Recognition of a streptococcal MarR regulator by a nanobody

A tyrosine projects from one helix of the target, a MarR-family transcriptional regulator from Streptococcus, offering a broad ring to lean on and a hydroxyl for hydrogen bonds. The starting nanobody gathers its CDR2 loop around this residue. All structures here, and the effect of every mutation, come from computer prediction and not from measurement.

Target: MKEFYLLYYLNLAQEKSLRQIDLPDKLHLSPSAVSRMVARLEEKNCGLLSRRCCDQDRRASFICLTDEGQTTLAYLQKAVEERLETGLDFLI

Starting nanobody: QVKLEESGGGSVQAGGSLRLSCAASGHTYSRYIMGWFRQVPGKEREGVARIYSGNGITWYADSVRDRFTISQDNAKNTVYLQMNSLKLEDTAIYYCTLLSVDLDAESLFSSVWGQGTQVTVSS

Residues are numbered sequentially along each chain, not by an antibody scheme. The tyrosine is target Tyr75, met by binder Tyr52, Ser53, Asn55 and Val101. On either side, binder Arg50 pairs with target Glu68 and binder Asp104 with target Arg83, while Phe109 of CDR3 settles among the target's leucines. Each round mutates the parent sequence, meaning the best design so far.

With isoleucine in place of Arg50 in CDR2, the binder is predicted to fall far short of the parent sequence. The arginine forms a salt bridge with target Glu68 and a hydrogen bond to the backbone of target Cys46. Isoleucine's side chain can do neither, which may explain the loss, although the mutant cannot be placed reliably on the target. Arg50 stays.

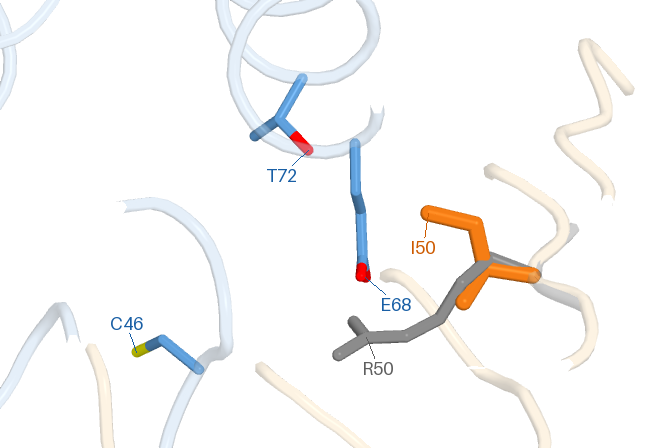
Isoleucine (orange) in place of Arg50 (gray), laid onto the parent's pose, with target Cys46, Glu68 and Thr72 in blue. The close-ups each come from a single predicted structure, whose polar contacts are dashed; some don't hold up in repeat predictions, and the text doesn't count them.

The verdict on threonine in place of Ser110 in CDR3 is improved predicted binding. Neither residue touches the target consistently, but binder Tyr52 gains a hydrogen bond to the backbone of target Glu68, and binder Leu99 meets target Cys46. The branched threonine may act indirectly by shaping the loop. It joins the parent sequence.

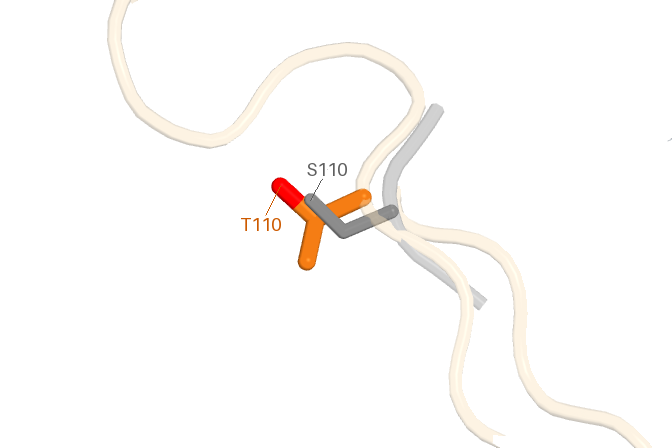
Threonine in place of Ser110, with no target residue near enough to draw.

Proline in place of Leu108 in CDR3 seems unfavorable to modelled binding. The leucine rests against target Leu76, whereas proline only grazes target Met1, and the new backbone bond from binder Tyr52 disappears. Proline probably supplies too little surface or constrains the loop awkwardly, and it is dropped.

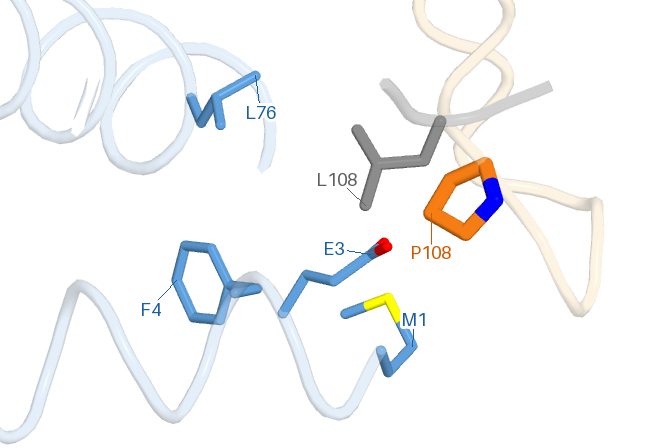
Proline in place of Leu108, with target Met1, Glu3, Phe4 and Leu76.

With threonine in place of Leu103 in CDR3, the binder is expected to perform far below the parent sequence. Leucine covers a largely nonpolar patch formed by target Leu76, Ala79, Val80 and Arg83. The mutant has no dependable placement, but a shorter, polar side chain plausibly suits this surface poorly. Leu103 is retained.

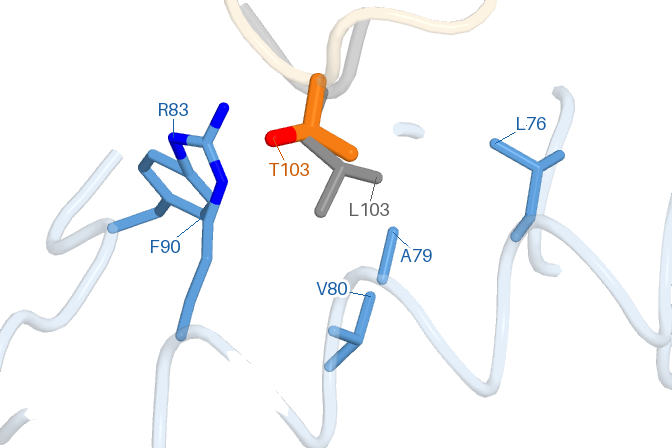
Threonine in place of Leu103, with target Leu76, Ala79, Val80 and Arg83.

For arginine in place of Tyr52 in CDR2, the computed verdict is reduced binding. Arginine gains a salt bridge with target Glu68 and keeps a hydrogen bond to target Thr72, but gives up the tyrosine's packing on that threonine and its bonds to the backbone of both residues. An added charge pair apparently does not repay the ring's fit along the helix, and tyrosine stays.

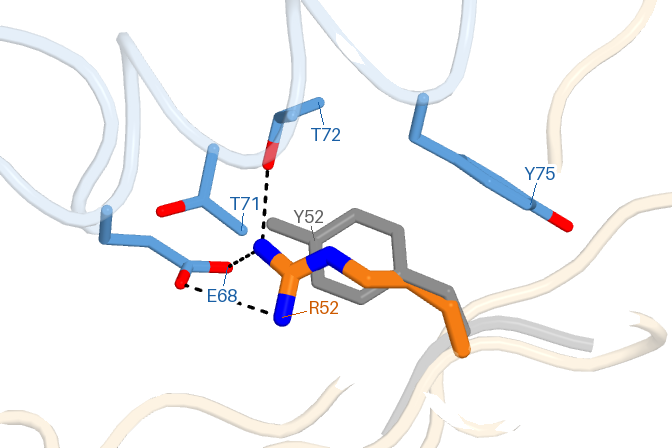
Arginine in place of Tyr52, with target Glu68, Thr71, Thr72 and Tyr75.

Aspartate in place of Asn55 in CDR2 appears to weaken predicted binding. Both residues lie against target Tyr75, and aspartate adds a salt bridge to target Lys78. Elsewhere, however, binder Phe37 and Leu99 part from target Cys46, and binder Arg45 loses its bond to the backbone of target Lys44. These losses may outweigh the new pair, and the mutation is set aside.

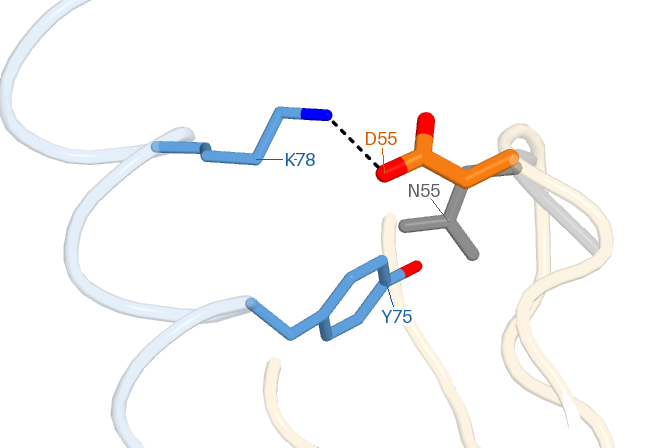
Aspartate in place of Asn55, with target Tyr75 and Lys78.

With arginine in place of Ser111 in CDR3, the binder is predicted to outperform the parent sequence. Serine has no lasting contact in this parent, while arginine lies along target Cys46, hydrogen-bonds to its backbone and forms a salt bridge with target Glu68. Its length and charge seem well matched to this spot, although the whole pose also shifts, bringing binder Leu99 onto target Leu48 and taking binder Arg31 away from target Ala79 and Glu82. Arg111 is carried forward.

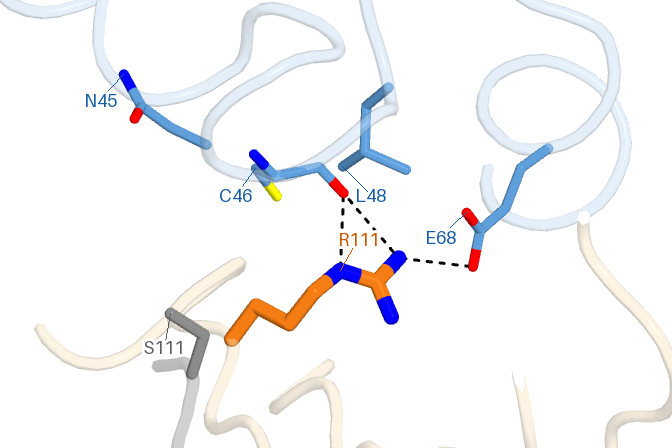
Arginine in place of Ser111, with target Asn45, Cys46, Leu48 and Glu68.

The verdict on histidine in place of Leu103 is lower predicted affinity. In the shifted pose, leucine touches target Met1, Phe4, Leu76 and Val80. Histidine keeps the first and trades the others for target Phe90 and Ile92. As with threonine, a more polar residue seems a poor match for the helical patch, and leucine remains.

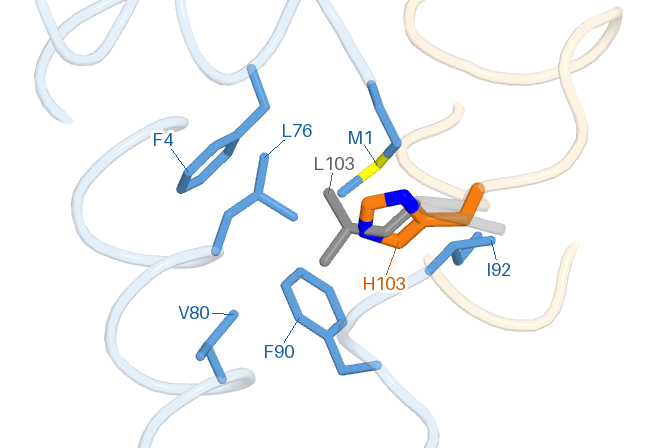
Histidine in place of Leu103, with target Met1, Phe4, Leu76, Val80, Phe90 and Ile92.

Asparagine in place of Arg50 looks unfavorable to computed binding. Arginine now lies against target Glu68 and hydrogen-bonds to target Thr71, whereas asparagine scarcely reaches the glutamate. Polarity without length appears insufficient, so the parent sequence stands.

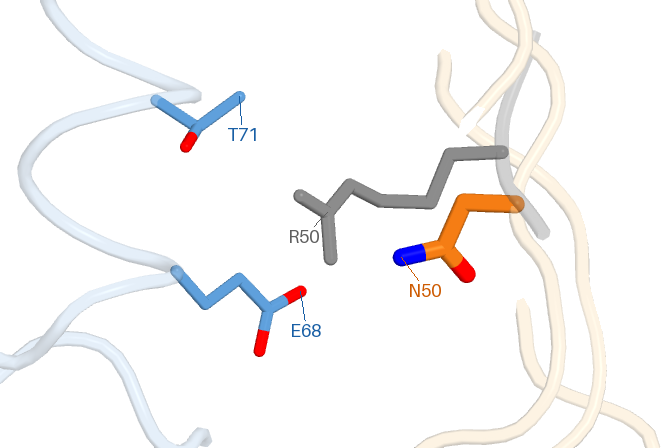
Asparagine in place of Arg50, with target Glu68 and Thr71.

With asparagine in place of Ser107 in CDR3, the modelled binder surpasses the parent sequence. Serine has no consistent partner, but asparagine rests on target Arg40 and forms a hydrogen bond with it, probably because the amide reaches farther than a hydroxyl. Binder Ile33 also meets target Tyr75, and Glu44 of the binder's framework pairs with target Arg52, though binder Leu103 and Phe109 lose some packing. Asn107 is adopted.

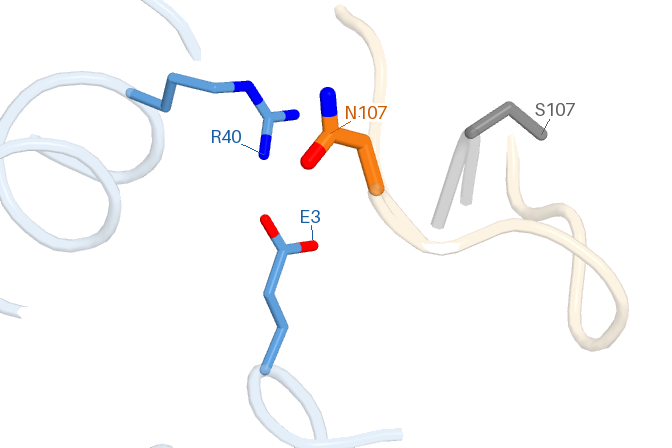
Asparagine in place of Ser107, with target Glu3 and Arg40.

For isoleucine in place of Val101 in CDR3, the verdict is essentially unchanged predicted binding. Valine touches target Leu76 and isoleucine touches target Tyr75 instead, seemingly an even exchange. Valine is kept.

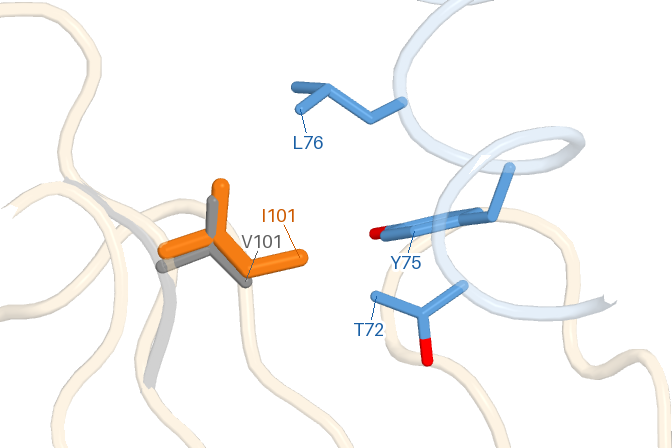
Isoleucine in place of Val101, with target Thr72, Tyr75 and Leu76.

Valine in place of Ile57 in CDR2 seems inconsequential for modelled binding. Neither side chain holds a contact with the target, so removing one carbon presumably costs little. The round leaves the parent sequence as it is.

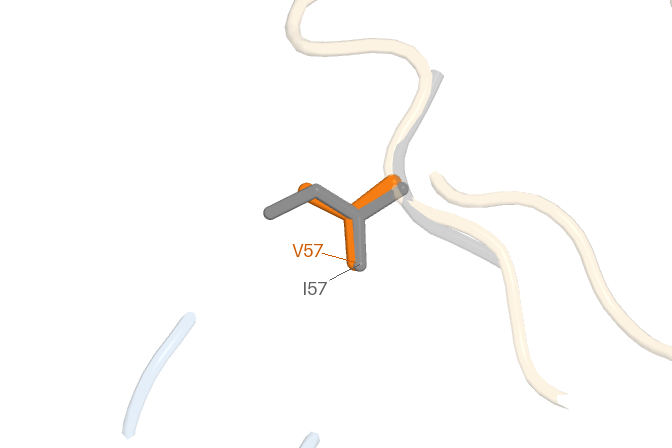
Valine in place of Ile57, with no target residue near enough to draw.

With tyrosine in place of Arg111, the binder is predicted to trail the parent sequence by a wide margin. The salt bridge to target Glu68 and the bond to the backbone of target Cys46 vanish, and the ring merely brushes target Arg40 and Leu48. Binder Arg50 now pairs with that glutamate, but both it and binder Tyr52 lose their hydrogen bonds to target Thr71. Bulk seems no substitute for a charged, flexible hydrogen-bond donor, and Arg111 stays.

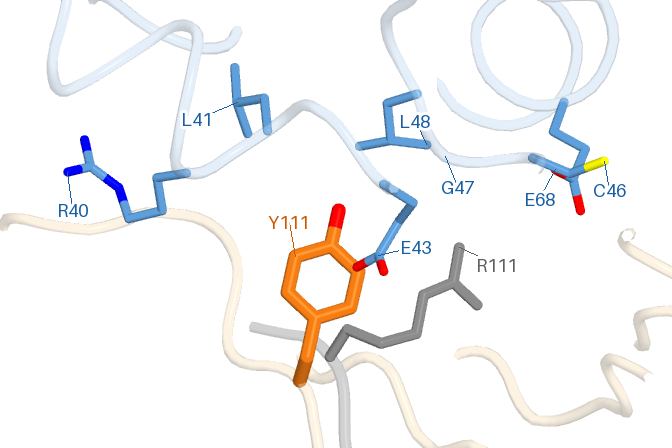
Tyrosine in place of Arg111, with target Arg40, Cys46, Leu48 and Glu68.

The verdict on isoleucine in place of Thr28 in CDR1 is about the same computed binding. Neither residue engages the target steadily, which probably explains the tolerance. The mutation is not carried forward.

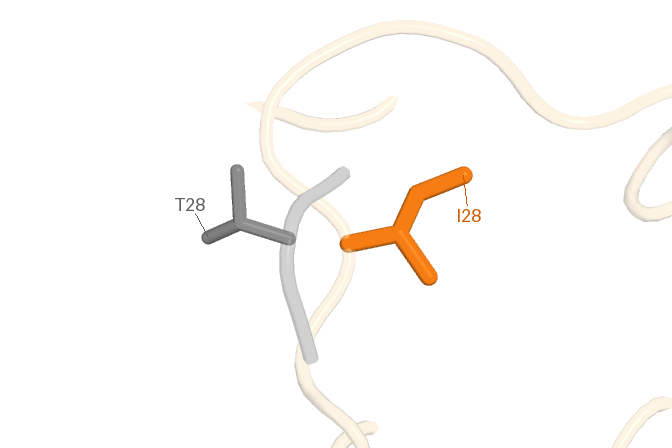
Isoleucine in place of Thr28, with no target residue near enough to draw.

Tryptophan in place of Asn107 appears detrimental to predicted binding. The indole still lies against target Arg40, but the hydrogen bond is gone. Since serine also lacks it and also fares worse than asparagine, that bond probably matters more than size. Asparagine is retained.

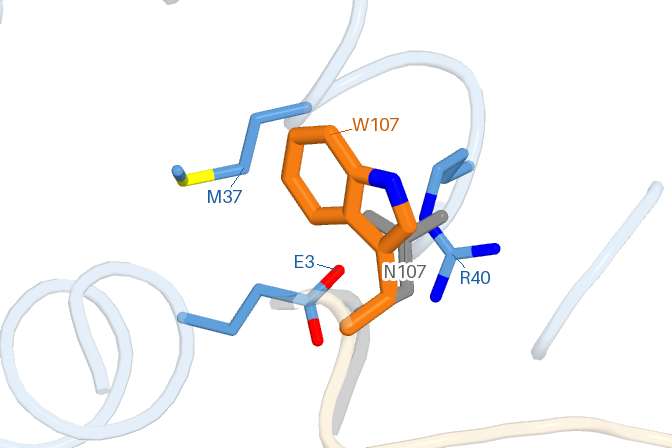
Tryptophan in place of Asn107, with target Glu3, Met37 and Arg40.

With histidine in place of Arg50, the binder is expected to underperform the parent sequence. Histidine preserves the contact with target Glu68, but loses the hydrogen bond to target Thr71 and the salt bridge that arginine now makes with target Asp67. Like isoleucine and asparagine, it seems to lack the necessary reach and dependable positive charge. Arginine remains.

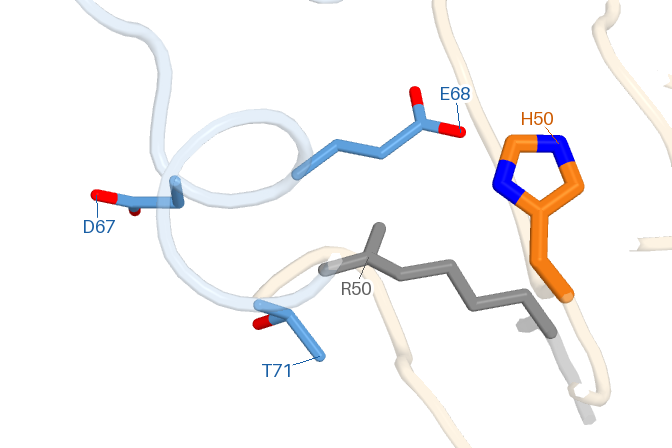
Histidine in place of Arg50, with target Asp67, Glu68 and Thr71.

The best design overall carries asparagine in place of Ser107, threonine in place of Ser110 and arginine in place of Ser111, all in CDR3. Its predicted binding is far better than that of the starting nanobody, although its interface is modelled with only moderate confidence.

Final nanobody: QVKLEESGGGSVQAGGSLRLSCAASGHTYSRYIMGWFRQVPGKEREGVARIYSGNGITWYADSVRDRFTISQDNAKNTVYLQMNSLKLEDTAIYYCTLLSVDLDAENLFTRVWGQGTQVTVSS

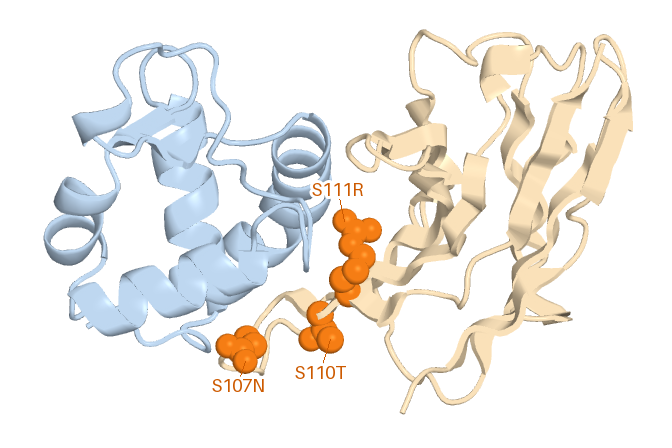
The whole final complex, with the target in pale blue, the binder in pale orange and the side chains that differ from the start as orange spheres.

The predictions favor a binder that surrounds nonpolar contacts with well-placed polar ones. They call for long, positive side chains at binder positions 50 and 111, facing target Asp67, Glu68, Thr71 and the Cys46 backbone. They prefer tyrosine at 52 and neutral asparagine at 55 against target Tyr75, leucine at 103 by target Val80, an amide at 107 for target Arg40, and threonine at 110, perhaps for loop shape. Binder Phe109 among the target's leucines and binder Asp104 opposite target Arg83 also carry the modelled interface, though no round tests them.

The changes tried at binder positions 28, 57 and 101 make little predicted difference. The models disfavor shorter residues at 50, polar ones at 103, proline at 108, and large aromatic rings in exchange for the hydrogen bonds at 107 and 111. They also caution against a new salt bridge, as at 52 or 55, when it comes at the cost of existing packing and backbone bonds.